# Side-chain requirements of a minibinder against a STAS/SEC14 domain-containing protein

The target is a STAS/SEC14 domain-containing protein from Sphingomonadaceae.

Target sequence: MFDAQFDPRRCRLHIRYTGFWSAHDAHAIVDRMRAALAGAAGPAARSFTLLDDLRDWPVQSQEVLEITRGFADLVRRAPVSLNAMIVPSALLRLQVGRTLHDLPNCSIFDTYEEADRWLAKVETVAT

Starting minibinder sequence: MAEDLTPEQERAYDEFDAFSDELHELQQRAAENGVGPEFNAAAEELFERYLGGGPSPERVLELAEETLERLERRRRR

Folding the sequences together gives this model.
């Protein structure tokens, strides 16, 4: 499952990844990811933070992983100021770690609280 | 972090990729048989030992499957 929620007060996109994906699911979700990033940016292409929540995402097949490597390109092209990923699973970190290592504004956290604090550093309250 | 991967990290990722489909299948089987969380916790511990210089990935998969079979037997009782 893929669930994207935009918080306009923080200007933060929270994406939750859950369950085992088929290759068909992964292809469909690429389009949903593109739409969610565009929606968060809006017509003015505003900058936003991204919270990638992988707490409930198990190890995926290699076929799914190859499809989801395109997510990095989508995120790189979007006006994402920081990308925090919650990945408590050592197995999943092994599976996605090489791709994440190549993203310059992305960091991995064990907990929501750590990721939230890190994103908050650039999410200054507009006055 | 934006740091370069070490040669050890590169090897670990390459080796993990070689058997990740088999691990994925075990996780799916564990979930179908109602032992998903228990198996995932055990698999996490086994693979952390692999990265720490423990058994080969083939041996880790053997241990993971044995663990799953034990969990499945307990669940069926």
């Amino acid at each position: 499952m893929f669930d994207a929620q935009f918080d306009p007060r923080r200007c933060r996109l929270h994406i939750r990844y859950t369950g085992f994906w088929s290759a068909h699911d992964a292809h469909a979700i690429v389009d949903r990811m593109r739409a969610a990033l565009a929606g968060a940016a809006g017509p003015a292409a505003r900058s936003f933070t991204l919270l990638d929540d992988l707490r409930d995402w198990p190890v995926q097949s290699q076929e799914v992983l190859e499809i989801t490597r395109g997510f990095a390109d989508l995120v790189r092209r979007a006006p994402v100021s920081l990308n925090a990923m919650i990945v408590p699973s050592a197995l999943l970190r092994l599976q996605v770690g090489r791709t994440l290592h190549d993203l310059p504004n992305c960091s991995i956290f064990d907990t929501y609280e750590e990721a939230d604090r890190w994103l908050a550093k650039v999410e200054t309250v507009a006055t | 972090m934006a740091e370069d991967l070490t040669p050890e990290q590169e090897r670990a990722y390459d080796e993990f990729d070689a058997f990740s489909d088999e691990l994925h299948e075990l996780q799916q089987r564990a979930a179908e048989n109602g032992v998903g969380p228990e198996f995932n916790a055990a698999a996490e511990e086994l693979f952390e030992r692999y990265l720490g210089g423990g058994p080969s990935p083939e041996r880790v998969l053997e241990l993971a499957e044995e663990t799953l079979e034990r969990l499945e037997r307990r669940r069926r009782r």

Every structure and effect reported here is a computed prediction, not a measurement.

## 1. D17Y

Asp17, in the binder's first helix, only grazes target Gln62 and Arg98. The predicted effect of D17Y on binding, judged against the starting design as incumbent, is neutral. The tyrosine rests against target Gln62 and Leu65, with hydrogen bonds to Gln62 and Glu66, while binder Ser20 switches its hydrogen bond from target Gln62 to Gln95. Added contacts evidently need not bring a gain.

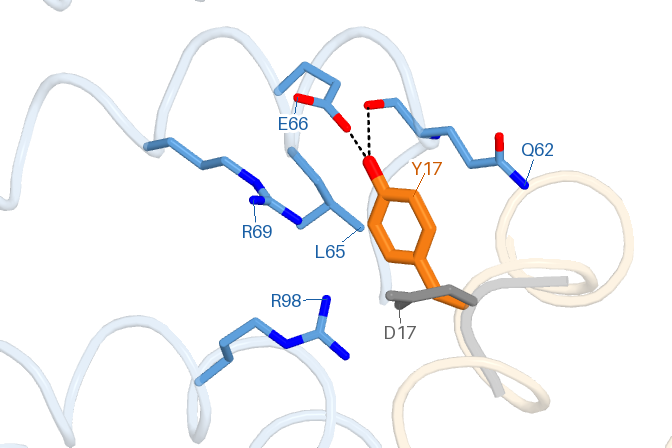
D17Y near target Gln62, Leu65 and Glu66, with the old side chain gray, the new one orange and target residues blue. Each close-up shows one of several predicted models, with close polar atoms joined by dashes; the text counts only contacts that most of the models share.

## 2. L51Y

Leu51, in the binder's second helix, lies against target Leu94. The L51Y variant's modelled grip is looser than before. No reliable binding arrangement emerges; a larger, more polar ring may fit poorly beside this leucine.

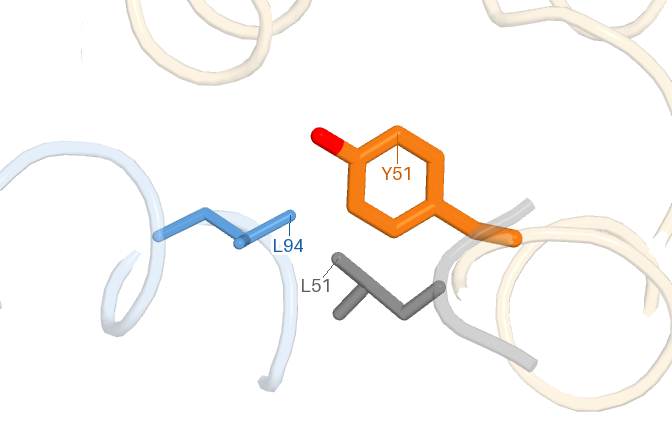
L51Y overlaid on the incumbent's pose, beside target Leu94.

## 3. F16L/A43G/E44L

Binder Phe16 covers target Leu91, Leu94 and Gln95, and Ala43 brushes Leu91. Binder Glu44 hydrogen-bonds to target Ser89 and the Ala90 backbone. Predicted affinity declines from the incumbent, and the placement is uncertain. Leucine cannot make the glutamate's bonds, and glycine may weaken the helix, but the causes cannot be separated.

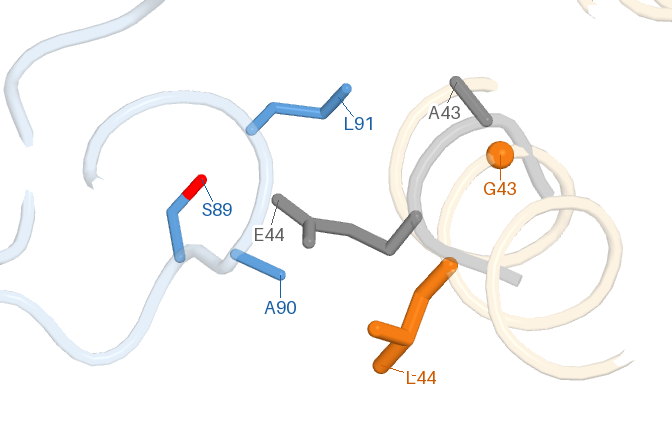
E44L and A43G overlaid on the incumbent's pose, near target Ser89, Ala90 and Leu91.

## 4. L5Y

Leu5, in the binder's N-terminal loop, contacts target His101. L5Y is predicted to be a neutral change. Tyrosine keeps that contact, reaches target Arg98 and hydrogen-bonds to the Gly97 backbone, suggesting that this peripheral site contributes little.

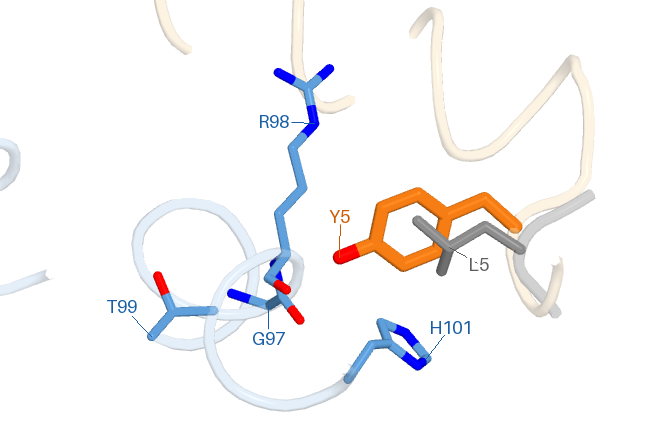
L5Y beside target Gly97, Arg98 and His101.

## 5. L23I/E44Y/L51N

Binder Leu23 touches target Val59 and Leu91, Glu44 bonds to the target's Ser89 and Ala90, and Leu51 meets target Leu94. The computed effect of L23I/E44Y/L51N on binding is a reduction. No dependable contacts can be assigned. Losing the carboxylate and altering two hydrophobic contacts could each contribute.

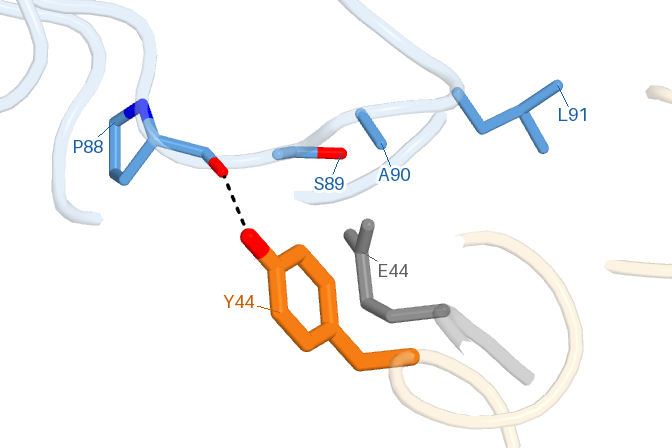
E44Y near target Ser89, Ala90 and Leu91.

## 6. Y13E

Tyr13, in the binder's first helix, lies across target Leu94, Gly97 and Arg98. The Y13E variant is expected to hold the target more loosely. Its position is unresolved. Although glutamate could pair with the arginine, it probably cannot replace the ring's broad packing surface.

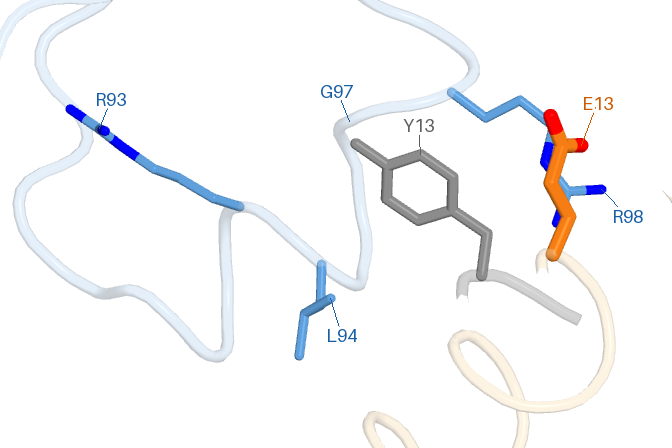
Y13E overlaid on the incumbent's pose, near target Leu94, Gly97 and Arg98.

## 7. M1L

The binder's terminal Met1 makes glancing contact with target His101 and Cys106. Predicted affinity for M1L shows no departure from the incumbent. A hydrogen bond forms with target Cys106, but it joins the two backbones and needs no particular side chain.

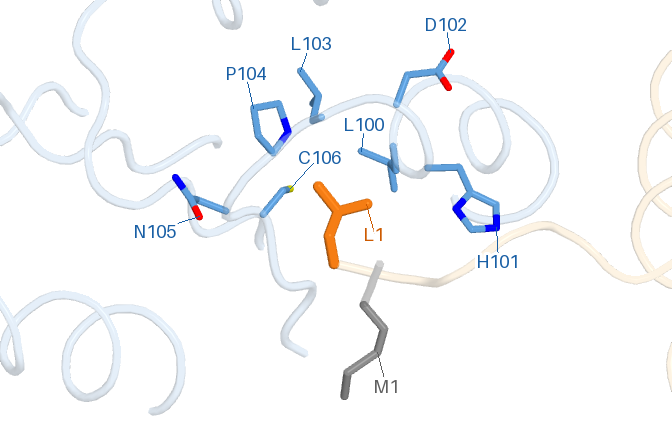
M1L near target His101 and Cys106.

## 8. Y13R

Y13R replaces the binder ring that spans target Leu94, Gly97 and Arg98. The prediction is a worse binder, with no trustworthy placement. Repulsion from target Arg98 is possible, but since both charges fare badly here, loss of aromatic packing is the simpler inference.

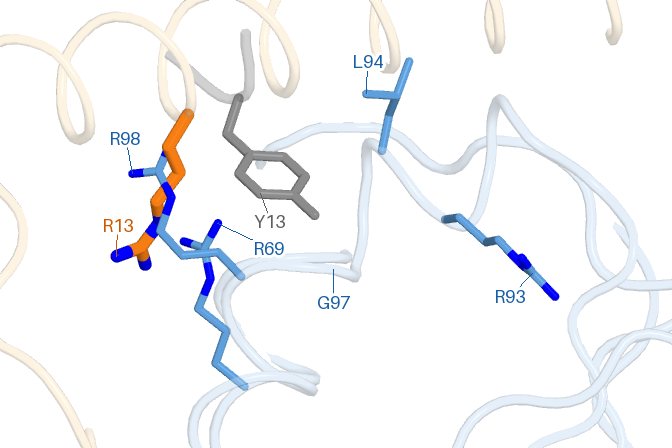
Y13R overlaid on the incumbent's pose, near target Leu94, Gly97 and Arg98.

## 9. F47I

Phe47, in the binder's second helix, rests on target Leu91. The modelled effect of F47I on binding is neutral. Isoleucine contacts target Ala90, Leu91 and Leu94, so this nonpolar patch apparently does not require a ring at position 47.

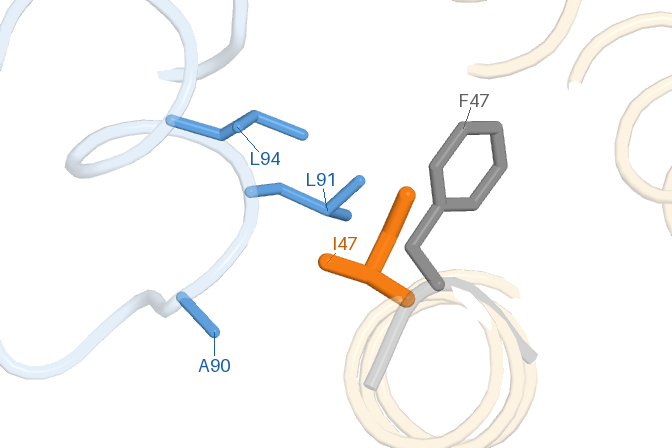
F47I against target Ala90, Leu91 and Leu94.

## 10. E48S

Glu48, in the binder's second helix, leans on target Ala90. The E48S variant's predicted grip is no tighter or looser than before. Serine makes no persistent contact with the target, implying that the original one is dispensable.

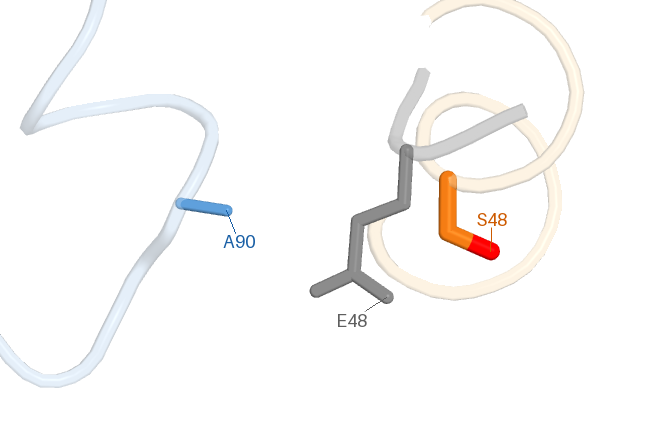
E48S near target Ala90.

## 11. M1S/F16Q/A31S

Binder Met1 skims target His101 and Cys106, Phe16 covers target Leu91, Leu94 and Gln95, and Ala31 grazes target Phe20. Predicted affinity improves, and M1S/F16Q/A31S becomes the incumbent.

Binder Gln16 still touches target Leu94 and adds a hydrogen bond to Arg98, whereas binder Ser1 has no lasting contact and Ser31 remains marginal. Binder Phe19 now reaches target Leu91. Three contacts disappear: binder Leu5 with target His101, binder Tyr13 with target Leu94, and the salt bridge from binder Glu10 to target Arg98. An amide plausibly suits this border between nonpolar and charged surface, but no mutation can be credited individually.

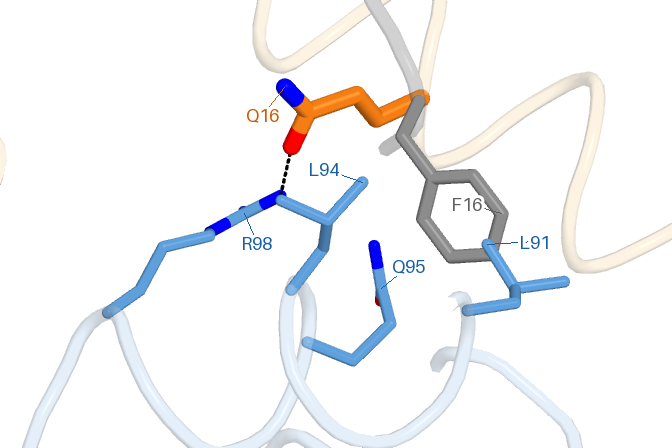
F16Q near target Leu91, Leu94, Gln95 and Arg98.

## 12. S31R/F47L/L51A

In the new incumbent, binder Phe47 covers target Ala90, Leu91 and Leu94, while Ser31 and Leu51 only brush target Phe20 and Ala90, respectively. S31R/F47L/L51A is predicted to bind far worse, and no convincing complex forms. Shrinking two neighbouring hydrophobic residues may undermine the second helix's packing, although the arginine could also be responsible.

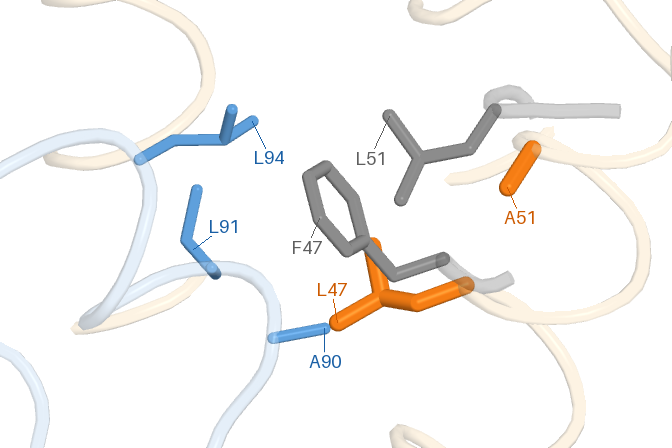
F47L and L51A overlaid on the incumbent's pose, near target Ala90, Leu91 and Leu94.

## 13. H24R

His24, in the binder's first helix, nestles among target Phe20, Val59, Gln60 and Ser61 and hydrogen-bonds to the Val59 backbone. The predicted effect of H24R on binding is a large reduction. The arrangement becomes uncertain, probably because a long, charged side chain cannot reproduce the compact ring's fit against these loops.

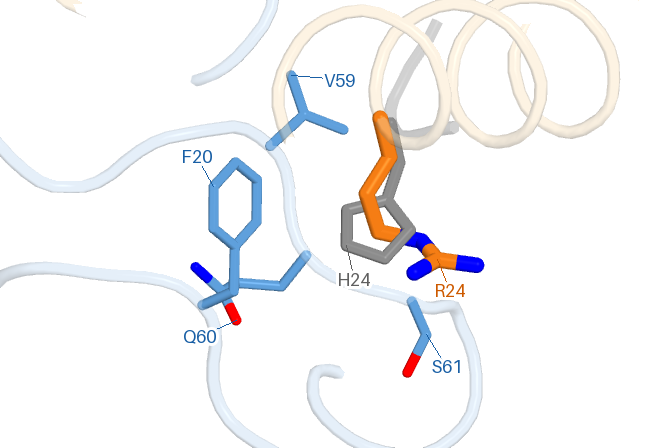
H24R among target Phe20, Val59, Gln60 and Ser61.

## 14. Q16H/Q28S/E44F

Binder Gln16 engages target Leu94 and Arg98, Gln28 touches target Phe20, and Glu44 bonds to target Ser89 and Ala90. The Q16H/Q28S/E44F variant's computed grip is much looser, with no credible placement. Every design replacing binder Glu44 has lost ground, which suggests that its hydrogen bonds matter, though other mutations always accompany the change.

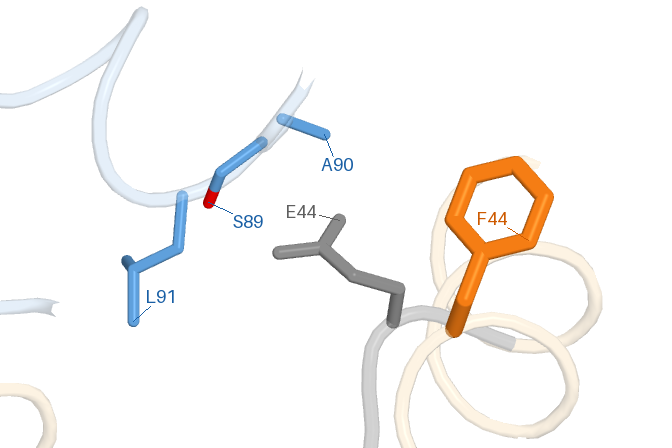
E44F overlaid on the incumbent's pose, near target Ser89, Ala90 and Leu91.

## 15. S20M

Ser20, in the binder's first helix, contacts target Gln95. Predicted affinity improves with S20M, which is carried forward as the incumbent. Methionine retains that contact and extends to target Val59 and Leu91, and binder Gln27 also settles against Val59. The flexible, nonpolar chain likely fills hydrophobic space that serine cannot reach.

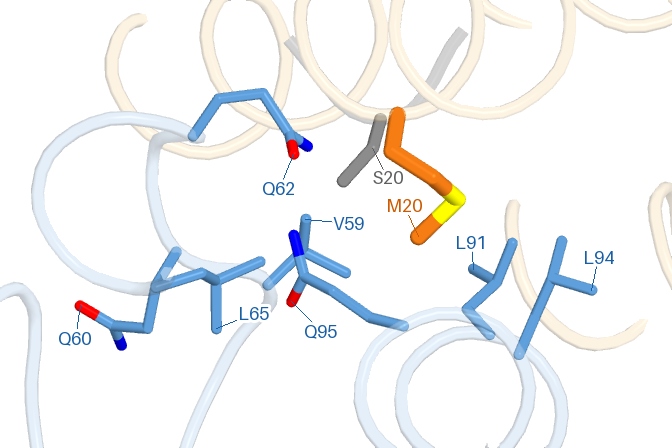
S20M among target Val59, Leu91, Leu94 and Gln95.

## 16. F19Y/Q27M/A43L

Binder Phe19 touches target Leu91, which Ala43 merely grazes. Binder Gln27 lies against target Phe20 and Val59, hydrogen-bonding to the latter's backbone. F19Y/Q27M/A43L is expected to be a far worse binder, and its contacts cannot be assigned. Methionine lacks the amide for that bond, but added bulk near target Leu91 is an equally possible cause.

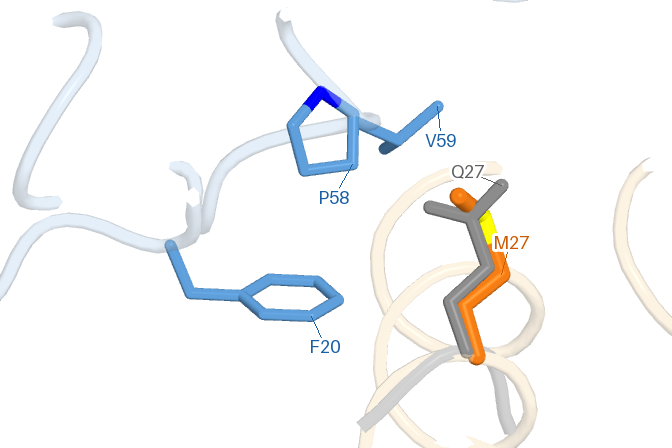
Q27M overlaid on the incumbent's pose, near target Phe20, Pro58 and Val59.

## 17. L23W

Leu23, in the binder's first helix, rests against target Leu91. The modelled effect of L23W on binding is a large improvement, making this design the incumbent. Tryptophan touches the same leucine, while binder Phe19 loses its contact there. The contacts alone do not explain the gain; the larger ring may cover target Leu91 more completely or brace the binder's helices.

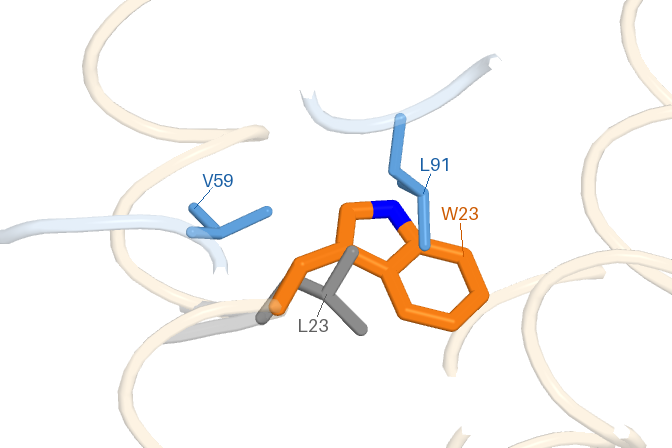
L23W near target Val59 and Leu91.

## 18. M20I/W23L/E45A

Binder Met20 now spans target Val59, Leu91 and Leu94, Trp23 meets Leu91, and Glu45 has no stable target contact. The M20I/W23L/E45A variant's predicted grip is far looser, and the complex is poorly defined. Reversing the tryptophan gain probably contributes, and branched isoleucine may lack methionine's reach, but neither effect is isolated here.

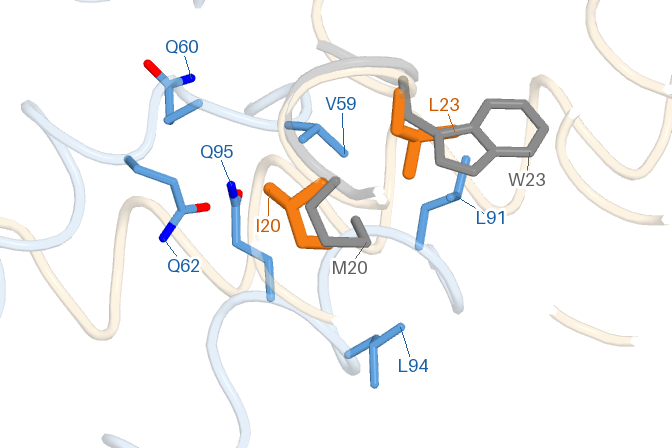
M20I and W23L overlaid on the incumbent's pose, near target Val59, Leu91 and Leu94.

## 19. H24R

H24R recurs, now alongside binder Met20 and Trp23, where His24 still contacts target Phe20 and Val59 through Ser61 and bonds to the Val59 backbone. Predicted affinity declines steeply, again without a reliable placement. Better packing nearby apparently cannot compensate for losing the histidine's fit.

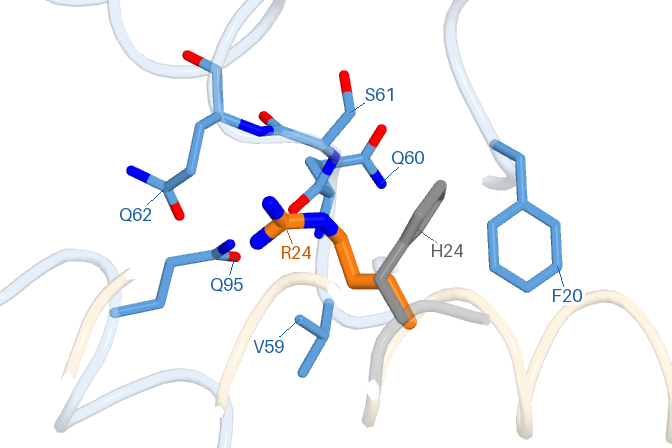
H24R overlaid on the incumbent's pose, among target Phe20, Val59, Gln60 and Ser61.

## What the predictions favor

The best design overall is design 17, carrying M1S/F16Q/S20M/L23W/A31S. It is predicted to bind far better than the starting design, through a confidently modelled interface.

Final sequence: SAEDLTPEQERAYDEQDAFMDEWHELQQRASENGVGPEFNAAAEELFERYLGGGPSPERVLELAEETLERLERRRRR

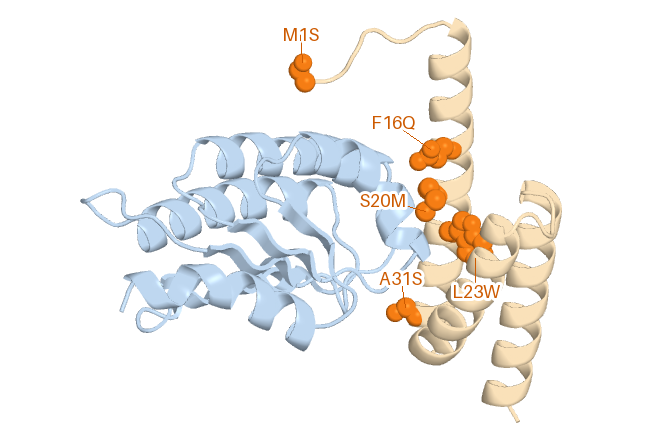
The final complex, with the target pale blue, the binder pale orange and side chains that differ from the start as orange spheres.

The predictions favor hydrophobic coverage of target Val59, Leu91 and Leu94, supplied by a flexible methionine at binder position 20, a large tryptophan at 23 and a nonpolar residue at 47. Phenylalanine and isoleucine serve equally at 47 in the starting background.

Around this core, they favor hydrogen bonds to the target's backbone. Binder His24 and Gln27 engage target Val59 while lying against Phe20, binder Glu44 engages Ala90 and Leu91 as well as Ser89, and binder Gln16 engages Leu94. His24 has direct support from single mutations, whereas the other three are implicated only in combinations. Binder Tyr13 is best kept aromatic beside target Arg98.

The changes to avoid are arginine at binder position 24, either charge at 13, tyrosine at 51 and, more tentatively, loss of the polar groups at 27 and 44. The mutations tried singly at positions 1, 5, 17 and 48 offer no predicted gain, even where they add contacts.